Mutating a minibinder against a Nocardia DUF7674 protein

The target was a DUF7674 domain-containing protein from Nocardia, possibly just one domain of it, and the binder was an 82-residue helical miniprotein.

Target sequence: MDDRTDQEIMDMLYTWTRTLVPAQARFIDELAALEPEIQPLIAEHIRDNDELLPTVLMGDIARWVGQVVRDSPDPRSRLAPFFARLEEAWEDDGGPVSELIAVSFVENVYDNPAIVRLLGPNLAHYYRVYTGQEKPRDDQRRPVPEILQQIRKKLGWS

Starting binder: MSAFLRRKGRYSLVIIAYVMRQQFGDLDVDFDDDADDPNEELRRVLRGMSPRDVEFVLQIKGLVRRALLFDEDFAEEFERRL

Here is the predicted structure of the unmutated complex.
Amino acid sequence: MDDRTDQEIMDMLYTWTRTLVPAQARFIDELAALEPEIQPLIAEHIRDNDELLPTVLMGDIARWVGQVVRDSPDPRSRLAPFFARLEEAWEDDGGPVSELIAVSFVENVYDNPAIVRLLGPNLAHYYRVYTGQEKPRDDQRRPVPEILQQIRKKLGWS
Amino acid sequence: MSAFLRRKGRYSLVIIAYVMRQQFGDLDVDFDDDADDPNEELRRVLRGMSPRDVEFVLQIKGLVRRALLFDEDFAEEFERRL
């Protein structure tokens, strides 16, 4: 196993993940504009980590959604703008914001029916794919991301 | 998570192992492949990691997500490497 190749792959992945942050940060700012209660979460997150870590922060936002669902007499009405914004940001063909929503929100809350029932149609479809209830639609097939193709070549995989 | 890694091939394991090795030295990440809920097993592993490590792993999880769901050639390659 070549330590130089391993380090090169880690450097490629680190560099690539940094390119995702600007779009993810803008999306989080949009959520905070809709939901002022998210603003203290952002402030605490940056205070604790000295930078924005979008997937970690989005997990804290998902926990906040759980609190609202438990505490609100009408969670659907209270969170309608929040879930509408997630639906609008979702892109079937991927992108930094769609992947953030997938891995840090939908996949984080899949075992909470009170939250799952509030998902809009595209996120609910992804939830069903993620939990094995539906197959991905064939018209959503896209090429493997270029960064994965580059890593595959360096590893010598077909 | 263990079921995910075993079934989807070595590529996810290689990426996760590289991330964990960089952050934890020579520790192997073992997922309980008998876990009732592989996502709860993943949550358990992530709780033991620093926030920066969690961020990196979750961004990488996002990177492979669509490839494993939508690209049969990619998925077959993972299975061959298993």

The site was mostly helical. It included a nonpolar stretch from the target's Met10 to Leu20, the acidic Glu99 and Glu107, several tyrosines, and a greasy C-terminal region around Leu148 and Trp157. All structures and binding effects here, however believable, were computed rather than measured. Each mutant of the binder was compared with the reference, meaning the best design up to that point.

F56D/V64A made predicted binding much stronger. Phe56 had lain against the target's Met10, Leu13, Tyr14 and Thr17, whereas Asp56 only grazed Tyr14. Position 64 brushed the target's Leu148 both before and after. Shedding nonpolar contact would not normally help, but new contacts appeared elsewhere, from binder Phe4, Val14 and Ile15 to target Thr131, Leu155 and Leu148. The smaller side chains may have let the first helix settle differently. This mutant became the reference.

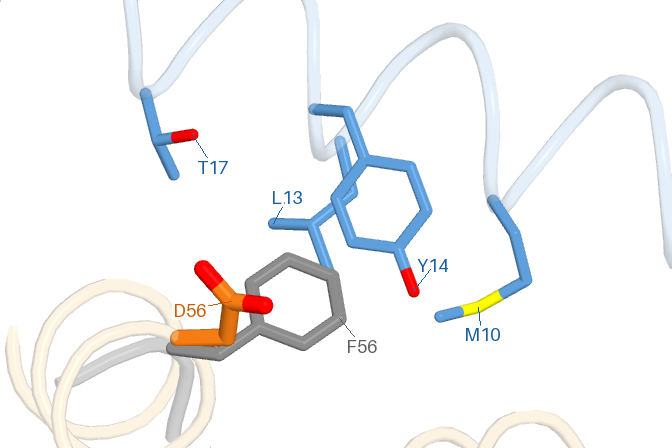
F56D beside target Met10, Leu13, Tyr14 and Thr17, with the old side chain gray, the new one orange and target residues blue. These views use one predicted model apiece and draw its polar contacts as dashes; the text goes by what most predictions agree on, which may be fewer bonds.

F78Y/R81K was expected to reduce affinity sharply. Phe78 had touched the target's Leu155 and Trp157, but tyrosine kept only Trp157. Lys81 also stayed against Trp157, yet lost arginine's hydrogen bond to its backbone. Even conservative swaps can matter: an added hydroxyl may suit a greasy patch poorly, and lysine offers fewer hydrogen-bonding options than arginine.

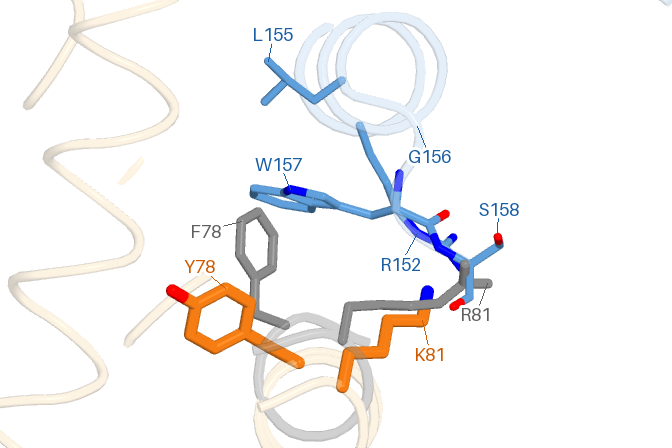
R81K and F78Y near target Leu155, Gly156 and Trp157.

L58Q/I60V left predicted binding about the same. Gln58 retained leucine's contact with the target's Thr55 and added a hydrogen bond, while Val60 still reached the target's Leu13. With the same partners preserved, little seemed to change, and the reference stayed.

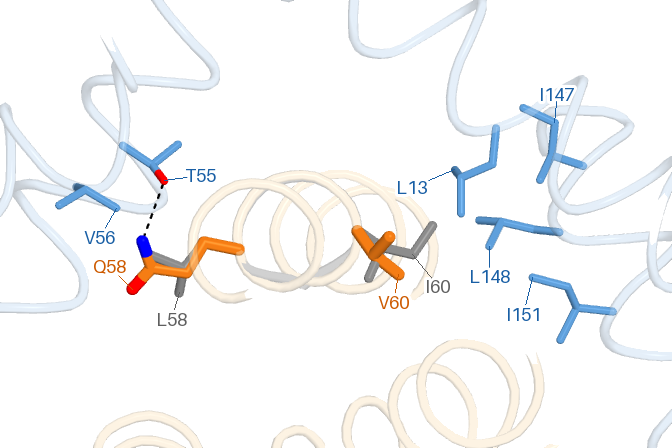
L58Q and I60V with target Leu13, Thr55 and Val56.

Q22R/R81V was much less likely to bind, by the model. Arg22 kept glutamine's contacts with the target's Asp6 and Met10 and formed a salt bridge to Asp6. Val81, however, lost both the contact and the hydrogen bond with the target's Trp157. Position 81 had now changed in two poor mutants, suggesting that its arginine mattered.

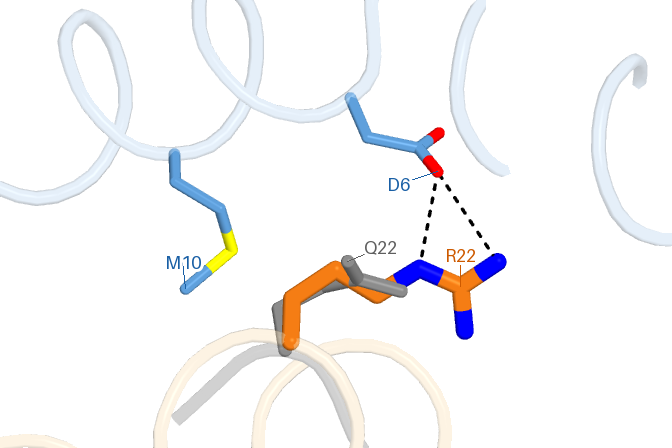
Q22R beside target Asp6 and Met10.

Q22D/R43K was predicted to be harmless, though no improvement. Asp22 kept the same neighbors despite placing a negative charge near the target's Asp6. Arg43 had no stable contact, and lysine merely skimmed the target's Asn108. Charge pairing at position 22 apparently counted for little.

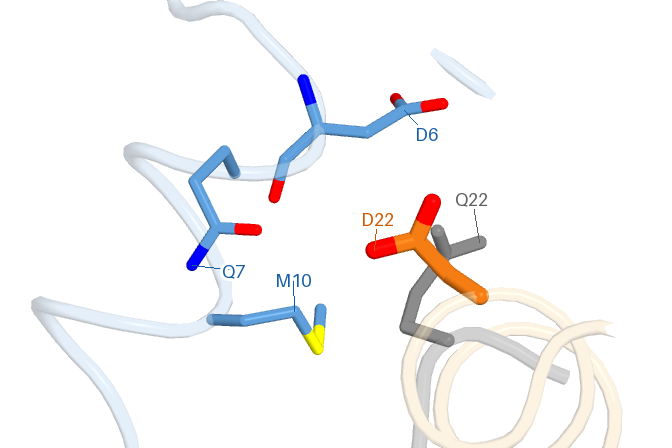
Q22D near target Asp6, Gln7 and Met10.

R65H/F70Y was expected to enhance affinity. His65 stayed against the target's Tyr130 but gave up arginine's hydrogen bond to it. The ring at position 70 left the target's Tyr126 and Val129, kept Pro136 and Gln140, and reached Arg142, a more polar setting that could suit tyrosine. Binder Arg66 also gained a salt bridge to target Glu107 and a hydrogen bond to Tyr126. Either mutation could have been responsible, and both were carried into the new reference.

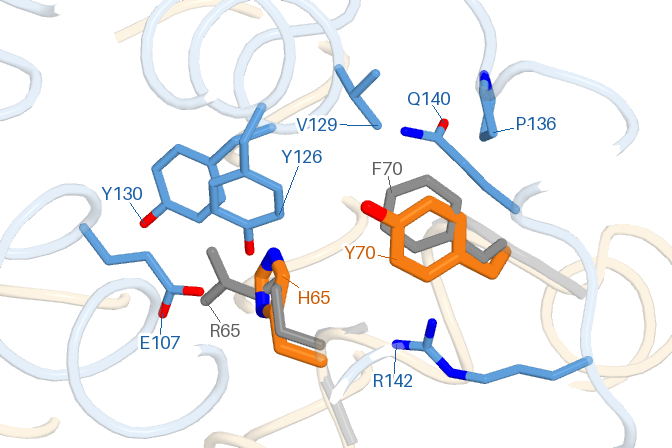
F70Y and R65H among target Tyr126, Tyr130, Pro136, Gln140 and Arg142.

D56F/H65L made no clear difference to predicted binding. Phe56 regained its broad contact with the target's Met10, Leu13, Tyr14 and Thr17, and Leu65 took histidine's place against the target's Tyr130. Since phenylalanine could return without evident cost, the earlier gain could not simply be credited to Asp56.

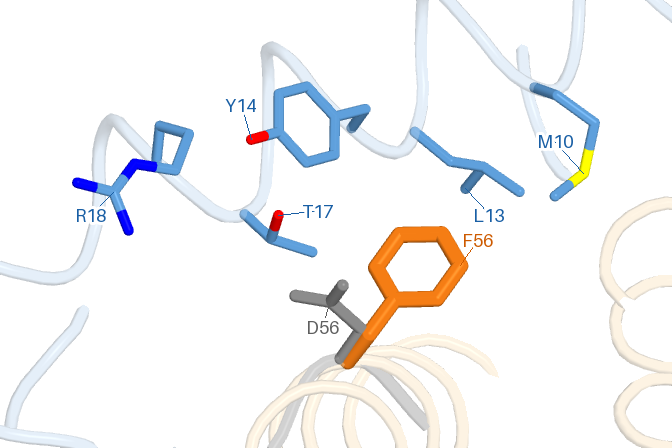
D56F beside target Met10, Leu13, Tyr14 and Thr17.

L5G/Y70W was expected to hurt badly. Leu5 had rested on the target's Tyr110 and Tyr130, and glycine, which has no side chain and tends to destabilize helices, held neither. The neighboring binder Phe4 lost contacts too. Trp70 kept the target's Pro136 and Gln140 and traded Arg142 for Arg141, to which its backbone made a hydrogen bond. A loosened binder N-terminus seemed the likelier cause.

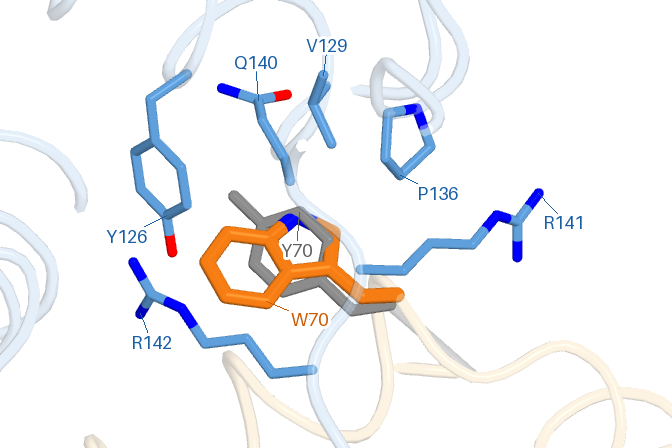
Y70W near target Pro136, Gln140, Arg141 and Arg142.

With Y18L/I60V, predicted binding was far weaker. Binder Tyr18 had hydrogen-bonded to the target's Asp6 and touched Ile9, Ile151 and Lys154, bridging the two ends of the target chain. Leucine, shorter and without a hydroxyl, only brushed the target's Met10. Val60 kept its contact with target Leu13 and had been tolerated before, so suspicion fell mainly on position 18.

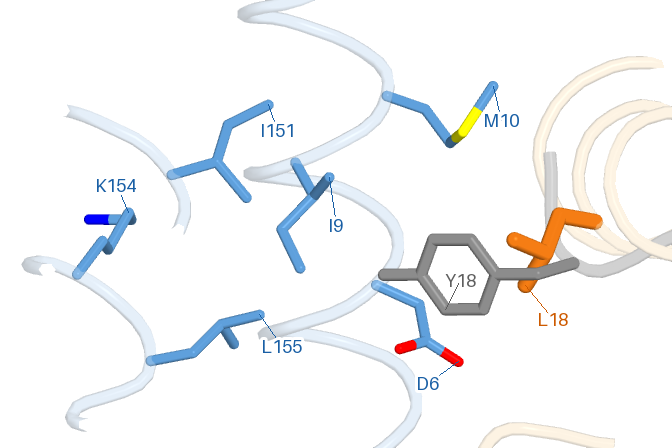
Y18L among target Asp6, Ile9, Met10, Ile151 and Lys154.

L63F/F78M was predicted to be very harmful. Leu63 had nestled among the target's Trp16, Pro145 and Leu148; the bulkier phenylalanine lost Leu148 and met Leu13 and Ile147 instead. Flexible Met78 held neither of Phe78's partners, the target's Leu155 and Trp157. Both replacements were nonpolar, so shape probably mattered as well as greasiness.

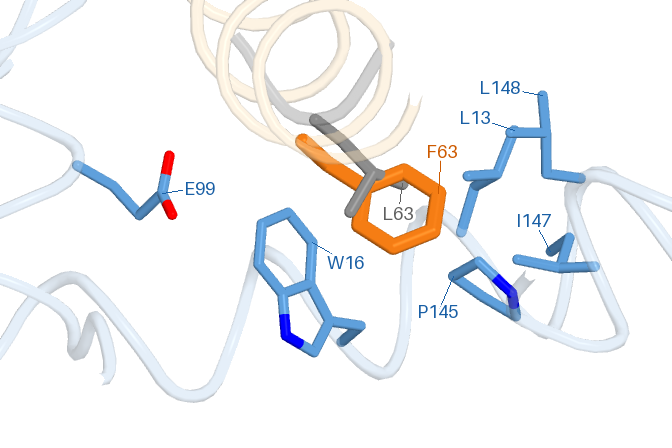
L63F among target Leu13, Trp16, Pro145, Ile147 and Leu148.

The model rated E55D/D56F far less likely to bind. Glu55 had hydrogen-bonded to the target's Thr55 side chain and to the backbone of both Thr55 and Val56, a good use of a carboxylate at the start of a helix. The shorter aspartate lost Val56 and Pro54, although it gained a salt bridge to the target's Arg18. Phe56 recovered its usual contacts, but the binder shifted on the target. Glutamate's extra reach may have helped fix its position.

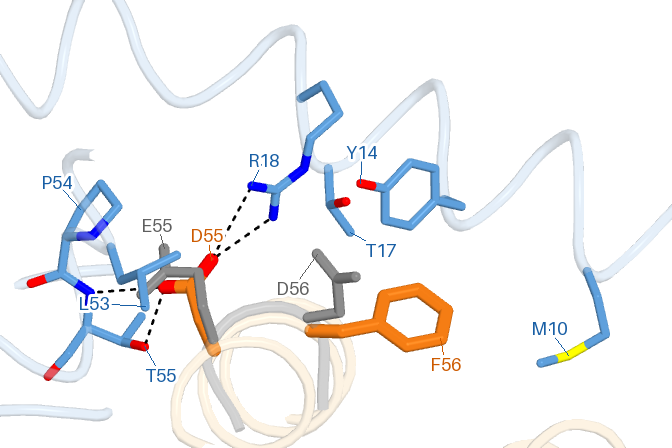
E55D and D56F near target Tyr14, Arg18, Leu53, Pro54 and Thr55.

For Q22I/D56F, predicted affinity was essentially unchanged. Isoleucine touched the target's Asp6 and Met10 as glutamine had, and Phe56 again covered the patch from Met10 to Thr17. Nothing changed elsewhere, so the added nonpolar surface seemed to buy little.

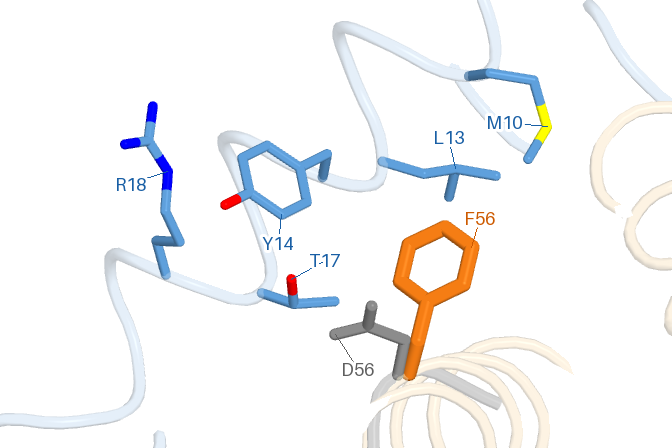
D56F with target Met10, Leu13, Tyr14, Thr17 and Arg18.

D56F/I60V weakened predicted binding greatly. Phe56 made its familiar contacts and Val60 still met the target's Leu13, so the local contacts did not explain the result. Farther away, binder Met1, Phe4 and Leu5 lost contacts with target Tyr110 and Thr131. Each mutation had appeared in a neutral mutant, a warning that tolerance in one setting need not carry over to another.

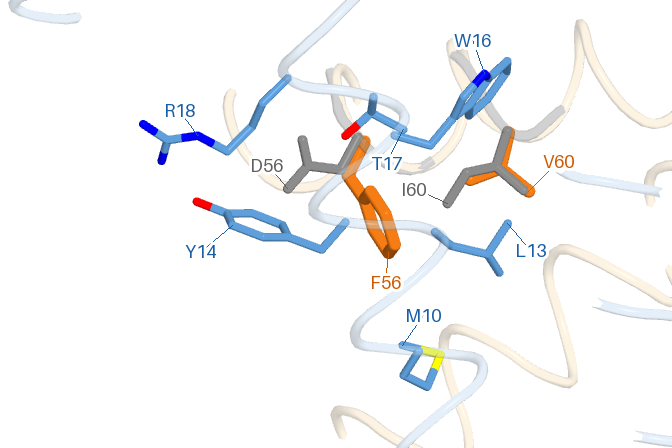
D56F and I60V near target Met10, Leu13, Tyr14 and Thr17.

A large drop in affinity was expected for D37E/N39S. Asp37 had hydrogen-bonded to the target's Tyr110 and Asn39 to its Tyr130, and neither replacement made a lasting contact. Hydrogen bonds depend on distance and angle, so a longer acid and a shorter polar side chain may simply have missed their partners.

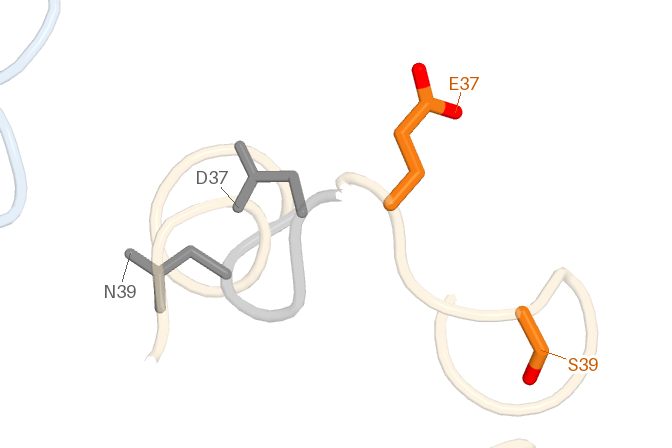
N39S and D37E, with the old binder laid onto the new pose and no target residue close enough to draw.

Y18L/H65L was also predicted to do substantial harm. Leu18 found no stable partner, giving up tyrosine's hydrogen bond to the target's Asp6 and its contacts with Ile9, Ile151 and Lys154. Leu65 remained against the target's Tyr130, as it had in a neutral mutant. This strengthened the case for Tyr18.

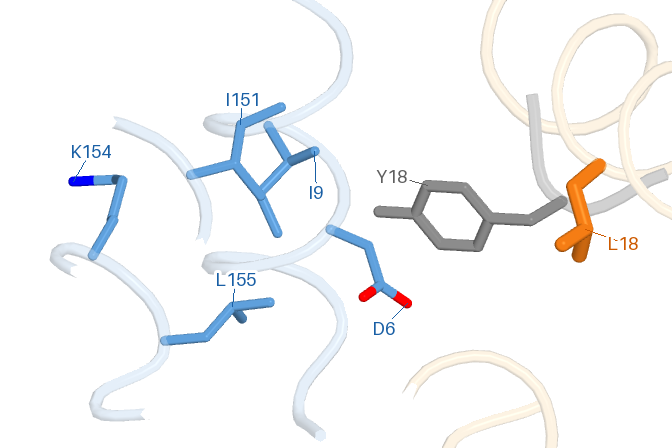
Y18L near target Asp6, Ile9, Ile151 and Lys154.

I15A/Q22H left the binder much less likely to bind in the model. Alanine lost Ile15's contact with the target's Ile151, histidine lost Gln22's contacts with the target's Asp6 and Met10, and the binder moved. Position 22 had accepted aspartate and isoleucine, which hinted that trimming Ile15 was the problem, though a poor fit for histidine remained possible.

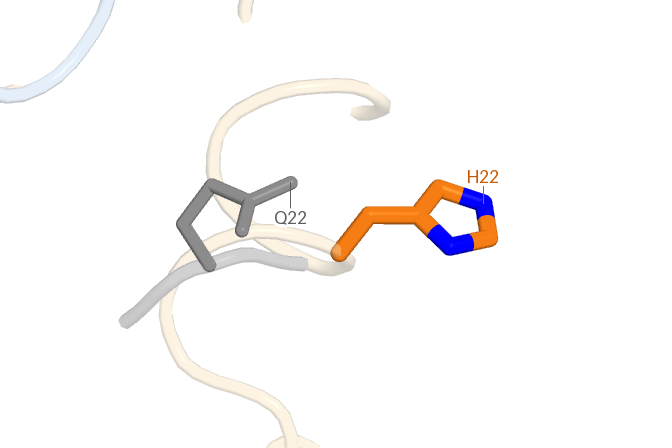
Q22H, with the old binder laid onto the new pose and no target residue near enough to show.

R43V/Q59S was expected neither to help nor to hurt. Arg43 had only grazed the target's Asn108, so valine had little to lose. Ser59 kept glutamine's contact with the target's Thr17 and exchanged a hydrogen bond to Gln24 for one to Thr55, perhaps an even trade.

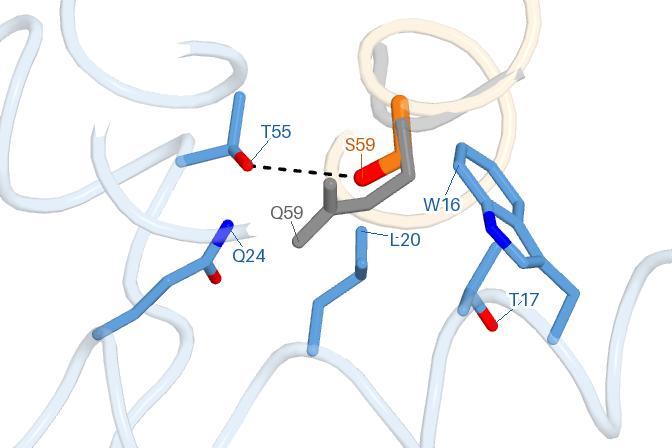
Q59S near target Thr17, Gln24 and Thr55.

The best design overall was therefore F56D/V64A/R65H/F70Y. Its predicted binding was much stronger than that of the starting binder, and its interface was modelled with confidence.

Final binder: MSAFLRRKGRYSLVIIAYVMRQQFGDLDVDFDDDADDPNEELRRVLRGMSPRDVEDVLQIKGLAHRALLYDEDFAEEFERRL

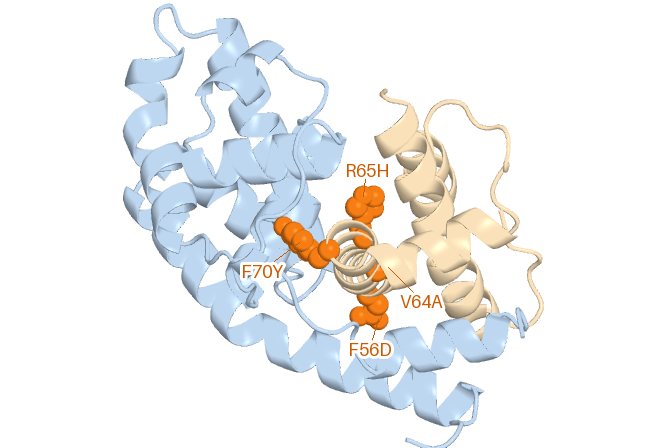
The whole final complex, with the target pale blue, the binder pale orange and side chains that differ from the start as orange spheres.

Because mutations came in pairs, every lesson about a single position was an inference. The predictions favored a binder that held several patches at once. On its first helix, they favored Tyr18 to span the target's Asp6 and Ile151, with sizeable nonpolar side chains at positions 5 and 15. Asp37 and Asn39 supplied hydrogen bonds to the target's Tyr110 and Tyr130, and Glu55 had the length to reach the backbone of target Thr55 and Val56. Leu63 suited the hollow by target Trp16 and Leu148, while Phe78 and Arg81 held the target's Trp157. Arg66, never varied, paired with the target's Glu99 and Glu107.

The modelled gains came with smaller residues at binder positions 56 and 64, and with histidine at 65 and tyrosine at 70 near the target's Tyr130 and Pro136. Positions 22, 43, 58 and 59 accepted at least some changes, whereas keeping isoleucine at 60 looked safer than valine. The predictions argued against trimming the first helix's nonpolar side chains, altering the length of the hydrogen-bonding residues at 37, 39 and 55, or replacing Tyr18, Phe78 or Arg81, even with something chemically similar.